Scientist: The target is an ACT domain-containing protein from the Bacteroidota/Chlorobiota group: MEKIKELFIVVENKPGSLGELLGHLAKEKINIEAIGLFQDLAKLSVSDIERATKALSAHKYEVETREVLRLELDNKPGTFAVIATRLANAGLNIDYFYGTVGKGQKSAAVIIDVADIDGAMSVLQGIEE

The starting design is an 84-residue minibinder: NPPPGARLLIVTIVIIRLDDDEVNVLVFIQTDEETPFFATIIRAEELDPFVNRVQDLGRALQEVFGFDELEFVFEFYYAEDLNN

Predicted complex (target, then binder):
Amino acid sequence: MEKIKELFIVVENKPGSLGELLGHLAKEKINIEAIGLFQDLAKLSVSDIERATKALSAHKYEVETREVLRLELDNKPGTFAVIATRLANAGLNIDYFYGTVGKGQKSAAVIIDVADIDGAMSVLQGIEE
Amino acid sequence: NPPPGARLLIVTIVIIRLDDDEVNVLVFIQTDEETPFFATIIRAEELDPFVNRVQDLGRALQEVFGFDELEFVFEFYYAEDLNN
């Protein structure tokens, strides 16, 4: 497991706004590894965070980078419940999570947003087997 | 890159009622190459606006990446009925 940076982007809640955002990244050929959506926010894991940040800032998006925890987990039933339970037992809540599974892969890349990343890494040690 | 031929995008929205006030929403975005996903807990009164936002995302993905068809699948559960 590792600390990574994600893109945190304010996107207006109107038709077409998400399409414009995604179009700018596609035009720059920036690969989107994972995407999450929460209210007026888009959260992205991308192949080139510096290029993505630059491109989106040039189009006047409010873009921030945030530090988040990335895990590689078995793609089995209940894996996410185990993560959430271990963190909750330690008093750590997941505010948001997202990820992706490649076709035919047995594992998922999971990105979690938790207030105490170092505490979460300690609690989840060994979870990736 | 031109899109492949007939490509399907399936957006599955799983809604799990946690209690009177909160809902866990899981979204799975199935393509021919991968399945991006995300999950969050929201207030129950925010569910309809959030579902609309997820449907907008599905339409945006279809348009930008050239999927030929888009399907939405909804599942609804109560957390007490899920014993895992």
């Amino acid at each position: 497991m590792e600390k990574i940076k994600e893109l945190f982007i304010v996107v207006e809640n109107k038709p077409g706004s998400l399409g414009e955002l995604l179009g700018h990244l596609a035009k720059e050929k920036i690969n989107i590894e994972a995407i999450g959506l929460f209210q007026d926010l888009a959260k992205l894991s991308v192949s080139d965070i510096e290029r993505a940040t630059k491109a989106l800032s040039a189009h006047k998006y409010e873009v921030e980078t945030r530090e988040v925890l990335r895990l590689e987990l078995d793609n089995k039933p209940g894996t996410f419940a185990v993560i959430a339970t271990r963190l909750a037992n330690a008093g750590l809540n997941i505010d948001y999570f997202y990820g992706t599974v490649g076709k035919g892969q047995k594992s998922a890349a999971v990105i979690i947003d938790v207030a105490d990343i170092d505490g979460a890494m300690s609690v989840l040690q060994g979870i990736e087997e | 890159n031109p899109p492949p031929g007939a490509r399907l995008l399936i957006v599955t929205i799983v809604i799990i009622r946690l209690d009177d006030d909160e809902v866990n929403v899981l979204v799975f975005i199935q393509t021919d190459e991968e399945t991006p996903f995300f999950a969050t807990i929201i207030r129950a009164e925010e569910l309809d606006p959030f579902v609309n936002r997820v449907q907008d995302l599905g339409r945006a993905l279809q348009e930008v990446f050239g999927f030929d068809e888009l399907e939405f699948v909804f599942e609804f559960y109560y957390a007490e009925d899920l014993n895992n």

Where do they meet?

Colleague: The binder's third strand pairs with the target strand running from Phe97 to Val101. Its first helix lies against target Leu18, Leu22 and Leu37 and reaches the loops carrying Asn13 and Gln39. All structures and effects here are computed rather than measured, with each outcome resting on how a structure prediction model rates the interface.

Scientist: With the start as our reference, what do R53K and L57Y do in the helix?

Colleague: Binder Arg53 hydrogen-bonds to the backbone of target Val11, Glu12 and Gln39, while Leu57 rests against target Leu18 and Leu37. Predicted affinity decreases, and the binder cannot be placed reliably. Lysine may miss arginine's spread of hydrogen bonds, or tyrosine may crowd the leucines.

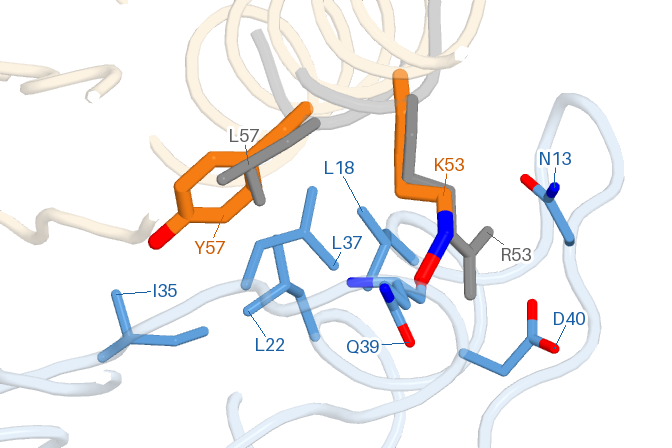
R53K and L57Y near target Asn13, Leu18, Leu37 and Gln39, with old side chains gray, new ones orange and target residues blue. Throughout, dashed lines are the polar contacts of just the one model drawn; the description keeps to bonds found in a majority of the models.

Scientist: What about F37T with L57F?

Colleague: Binder Phe37 lies across target Phe97 through Thr100 and reaches Phe80, Ala108 and Val110; Leu57 meets the two target leucines. Predicted affinity decreases sharply, leaving no trustworthy arrangement. Threonine probably covers too little of that largely nonpolar surface, though L57F could contribute.

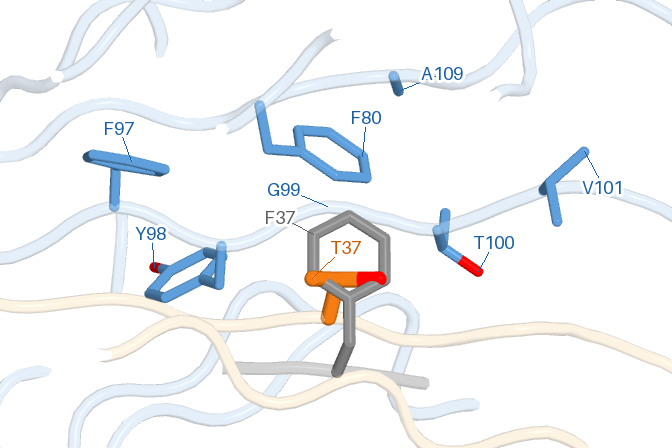
F37T beside target Phe80, Phe97 and Tyr98.

Scientist: And F37L with E46Q?

Colleague: Binder Phe37 has that same broad contact, whereas Glu46, in the helix, only grazes target Gln39. This candidate's predicted affinity decreases, and its placement is uncertain. Losing the ring seems the likelier cause, but the pair cannot establish that.

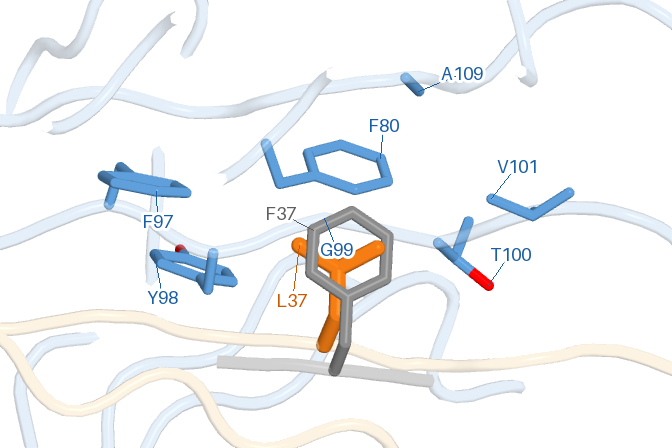
F37L among target Phe80, Phe97 and Gly99.

Scientist: How does a candidate with E34Q and P49E fare?

Colleague: Binder Glu34, on the strand, hydrogen-bonds to target Thr100, and Pro49, in the helix, has no lasting partner. Predicted affinity increases, making this the reference. Gln34 keeps the bond, and Glu49 adds one to target Asn13. That bond, or relieving the helix of a proline, could explain the gain, although the edits arrive together.

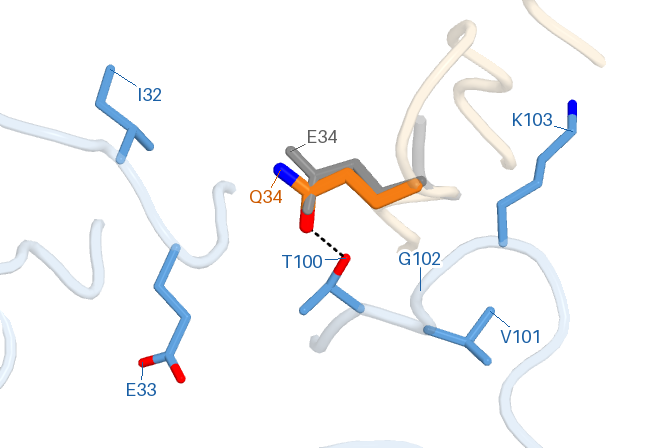
E34Q near target Glu33 and Thr100.

Scientist: From there, what happens with F50Y and V64R?

Colleague: In the binder helix, Phe50 touches target Leu37, and Val64 nestles against target Gly19, Leu22 and Gly23. The pair decreases predicted affinity. Tyr50 gains a hydrogen bond to the backbone of target Leu37, but Arg64 retains only Gly23. A long, charged side chain may fit poorly on the shallow surface those glycines leave, though neither edit is isolated.

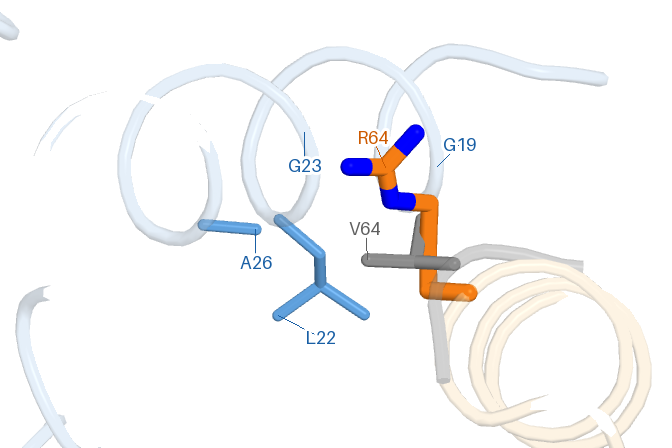
V64R facing target Gly19, Leu22, Gly23 and Ala26.

Scientist: What does F37L do alone?

Colleague: In the reference, binder Phe37 covers target Phe97 through Thr100, with a backbone hydrogen bond to Gly99. There is a large decrease in predicted affinity, and no dependable pose. Leucine is hydrophobic too, so the ring's size or flatness probably matters.

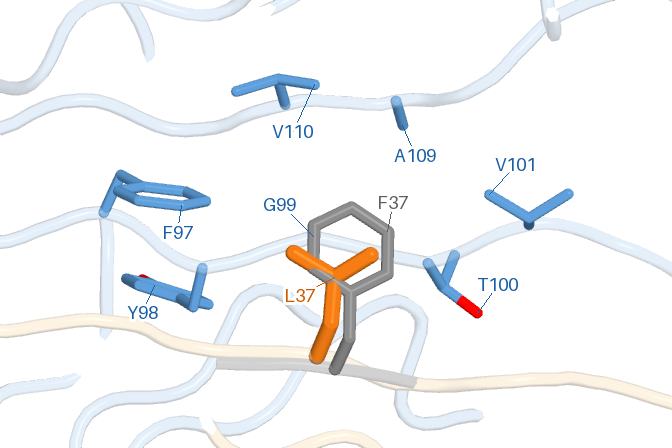
F37L beside target Phe97, Gly99 and Val110.

Scientist: And F37G together with F50Y?

Colleague: Those binder rings touch the target strand and target Leu37, respectively. Predicted affinity decreases steeply, and the model cannot settle on a complex. Glycine removes the side chain and loosens the strand, which plausibly outweighs anything tyrosine offers.

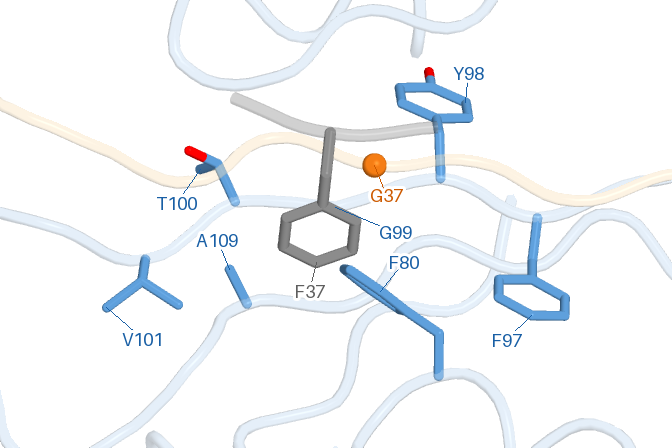
F37G near target Phe80, Phe97 and Gly99.

Scientist: What about F37M?

Colleague: This again replaces the ring lying over target Gly99. Predicted affinity decreases greatly, with no reliable contacts to inspect. Methionine's flexible chain apparently cannot stand in for a rigid aromatic face.

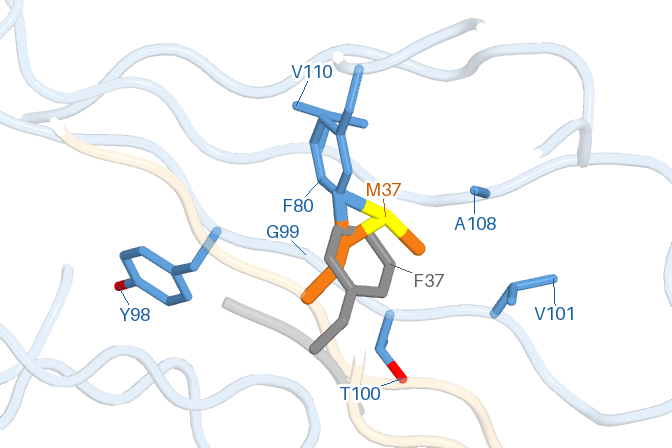
F37M among target Gly99, Ala108 and Val110.

Scientist: What follows from reversing a charge with R53E?

Colleague: Binder Arg53 now hydrogen-bonds to target Asn13 and the backbone of Val11 and Gln39. The decrease in predicted affinity is large. Glu53 merely leans on target Gln39, and added packing by binder Phe50 does not compensate. Glutamate cannot donate hydrogen bonds to backbone carbonyls, and nearby target Asp40 may repel it.

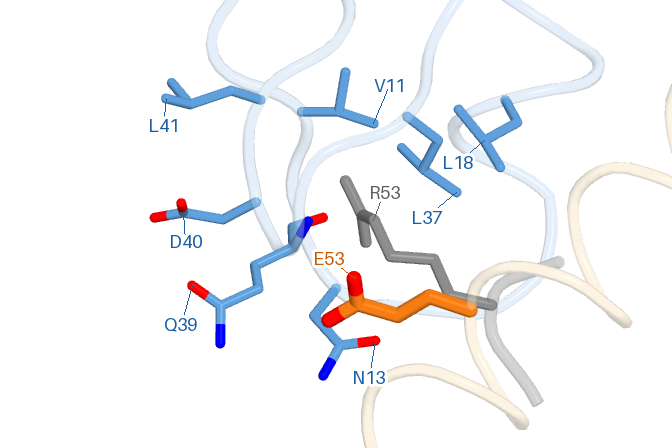
R53E near target Val11, Asn13, Gln39 and Asp40.

Scientist: How about E33D with E49G?

Colleague: Binder Glu33, in a loop, pairs backbone to backbone with target Lys103, and Glu49 bonds to target Asn13. Predicted affinity is essentially unchanged, so the reference stays. Asp33 preserves the backbone bond, while Gly49 loses its partner. This suggests that the Glu49 bond contributes little and may not explain the earlier gain.

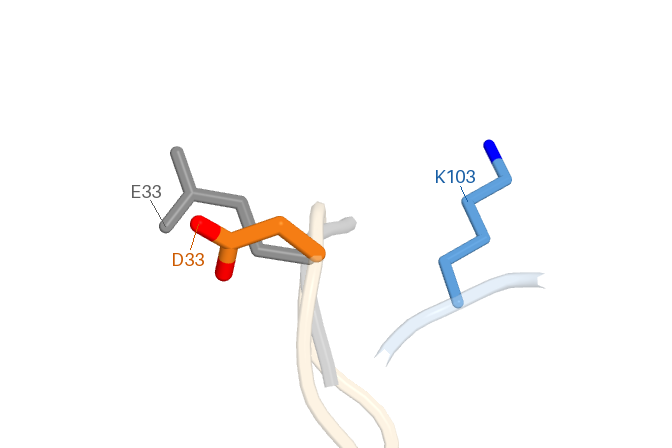
E33D beside target Lys103.

Scientist: What do F37H and F38I do?

Colleague: Binder Phe37 covers the target strand, and its neighbor Phe38 touches target Gly36, Leu37, Phe38 and Tyr98. Predicted affinity decreases markedly, and no convincing pose emerges. Histidine is smaller and more polar, and isoleucine has no ring, so either could spoil the packing.

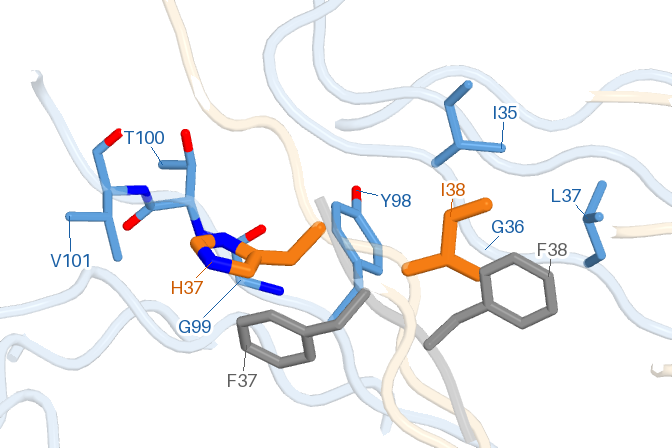
F37H and F38I near target Gly36, Leu37, Tyr98 and Gly99.

Scientist: And P36F, on the same strand?

Colleague: Binder Pro36 only brushes target Gly99 and Thr100. Predicted affinity increases greatly, and this candidate becomes the reference. Phe36 spreads over target Ile32, Glu33, Ala34 and Ile35. Binder Gln34 and Thr35 gain hydrogen bonds and Phe65 reaches target Ala26, although Ala39 loses its backbone bond and Phe50 its packing. The ring probably fills unused surface, and removing proline may also regularize the strand.

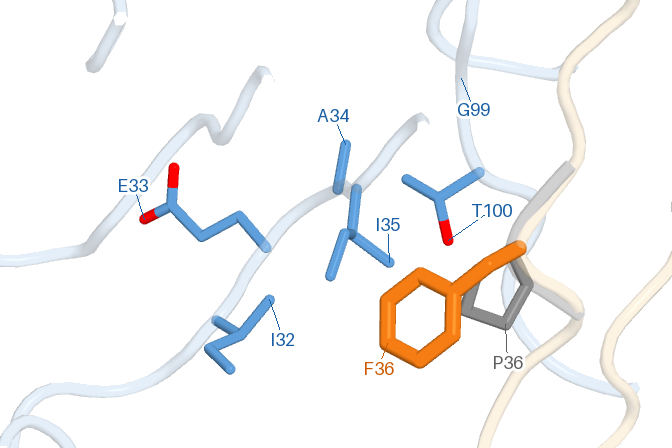
P36F alongside target Ile32, Glu33, Ala34 and Ile35.

Scientist: What does F65L do in the helix?

Colleague: Binder Phe65 touches target Ala26 and Ile32. Predicted affinity holds about level, and the reference keeps phenylalanine. Leu65 makes no persistent contact, and binder Val64 loses target Gly19 and Gly23, so these contacts seem to be peripheral.

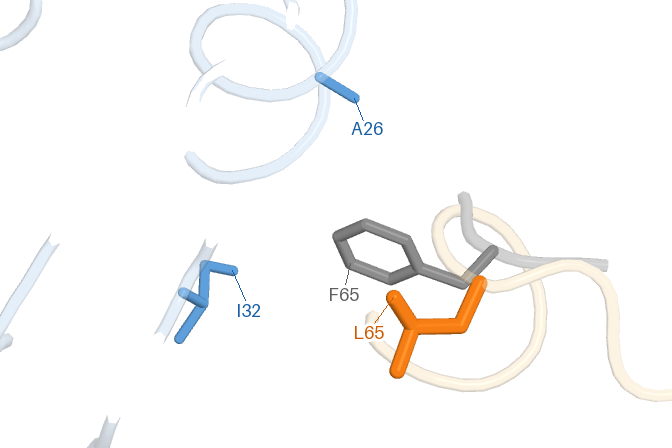
F65L near target Ala26 and Ile32.

Scientist: What about Q34E with F50Y?

Colleague: Binder Gln34 hydrogen-bonds to target Thr100 and the backbone of target Glu33, while Phe50 now scarcely reaches target Leu37 and Gln39. Predicted affinity increases, and both edits enter the reference. The restored Glu34 simply rests on Thr100, but Tyr50 bonds to the backbone of target Leu37 and lies against target Phe38 and Gln39. The hydroxyl is a plausible contributor, though not isolated. This also casts suspicion on V64R in the earlier pairing with F50Y.

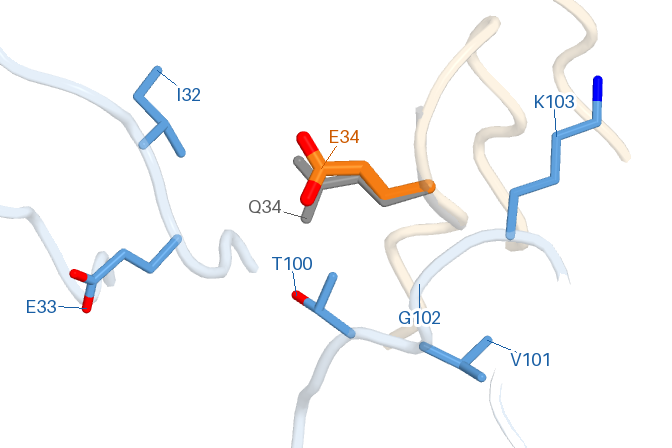
Q34E beside target Glu33 and Thr100.

Scientist: How do F36K and Y50F compare with that?

Colleague: Binder Phe36 covers target Ile32 through Ile35 plus Thr100, and Tyr50 has its bond to target Leu37. Together the edits decrease predicted affinity. Lys36 bonds to the backbone of target Ile32 but gives up the broad packing, and Phe50 touches Leu37 without a hydrogen bond. Either loss could be responsible.

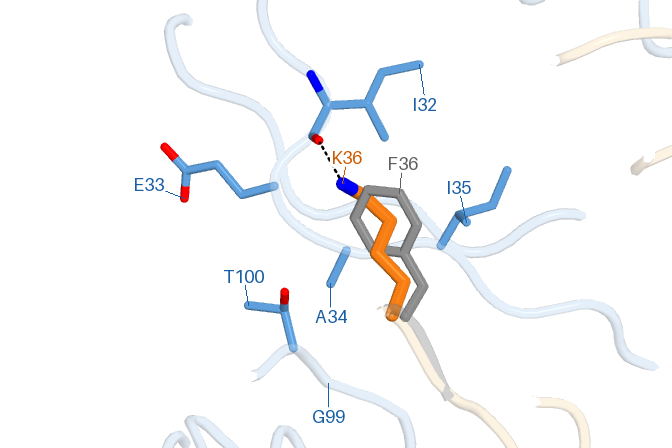
F36K near target Ile32, Ile35 and Thr100.

Scientist: And D56N?

Colleague: Binder Asp56, in the helix, makes only glancing contact with target Leu18. Predicted affinity decreases. Asn56 stays marginal too, near target Asn13 and Leu18, so its own contacts do not explain the result. Binder Arg53 loses its bond to the backbone of target Glu12, hinting that aspartate may help position the arginine.

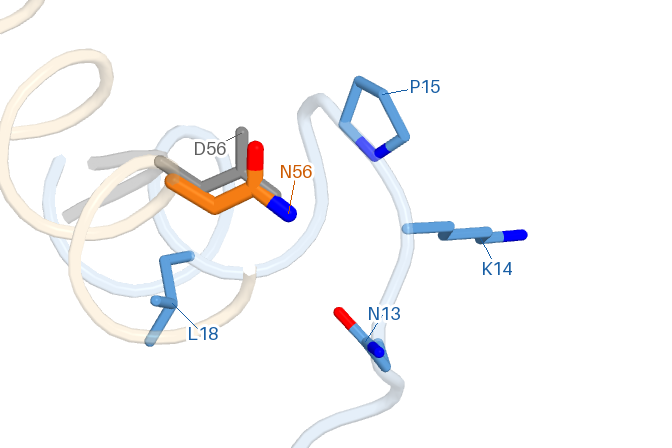
D56N near target Asn13 and Leu18.

Scientist: What happens with E34D and F36Y?

Colleague: Binder Glu34 rests on target Thr100, and Phe36 spans that residue and target Ile32 through Ile35. The outcome is a decrease in predicted affinity. Both replacements keep those partners, and Tyr36 even hydrogen-bonds to the Ile32 backbone, so the contacts offer no clear cause.

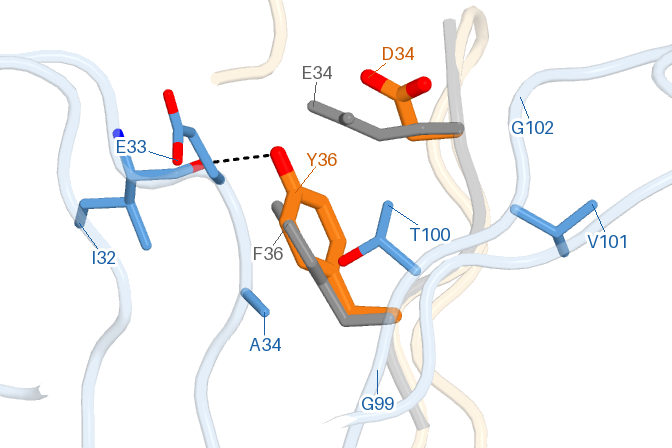
F36Y and E34D beside target Ile32, Glu33, Ala34 and Thr100.

Scientist: Which design is best overall?

Colleague: The reference carrying P36F, P49E and F50Y, with position 34 back at glutamate. Its predicted affinity is far above the start's, and its interface is modelled with confidence: NPPPGARLLIVTIVIIRLDDDEVNVLVFIQTDEETFFFATIIRAEELDEYVNRVQDLGRALQEVFGFDELEFVFEFYYAEDLNN

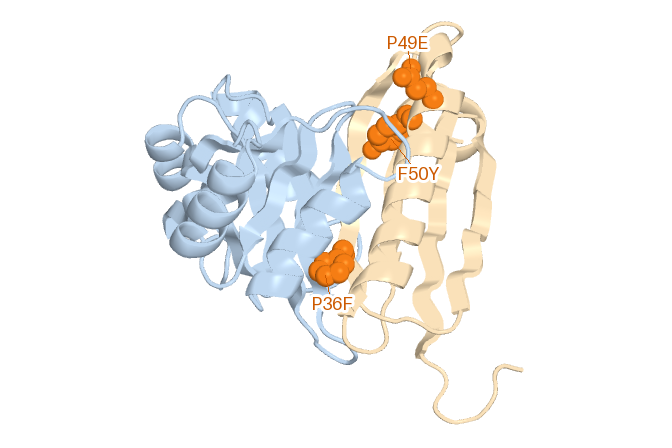
The final complex, with the target pale blue, the binder pale orange and side chains that differ from the start as orange spheres.

Scientist: So what does this target want from a binder?

Colleague: The predictions favor a strand that pairs with the target's backbone and presents phenylalanines at binder positions 36 and 37, one over target Ile32 through Ile35 and the other over Phe97 through Thr100. Single edits support both. Binder Phe38 extends that packing, though it is never changed alone.

On the binder helix, they favor Arg53 donating hydrogen bonds to the target loop around Val11, with aspartate nearby at 56. Paired edits give more tentative support to tyrosine at 50, compact hydrophobic residues at 57 and 64, and replacing Pro49. Positions 33 and 65 appear to tolerate conservative changes.

They argue most strongly against proline at 36, replacing Phe37 even with leucine or methionine, and reversing the charge at 53. An extra hydrogen bond is no guarantee either: the candidates with lysine or tyrosine at 36 each make one there, yet both have lower predicted affinity.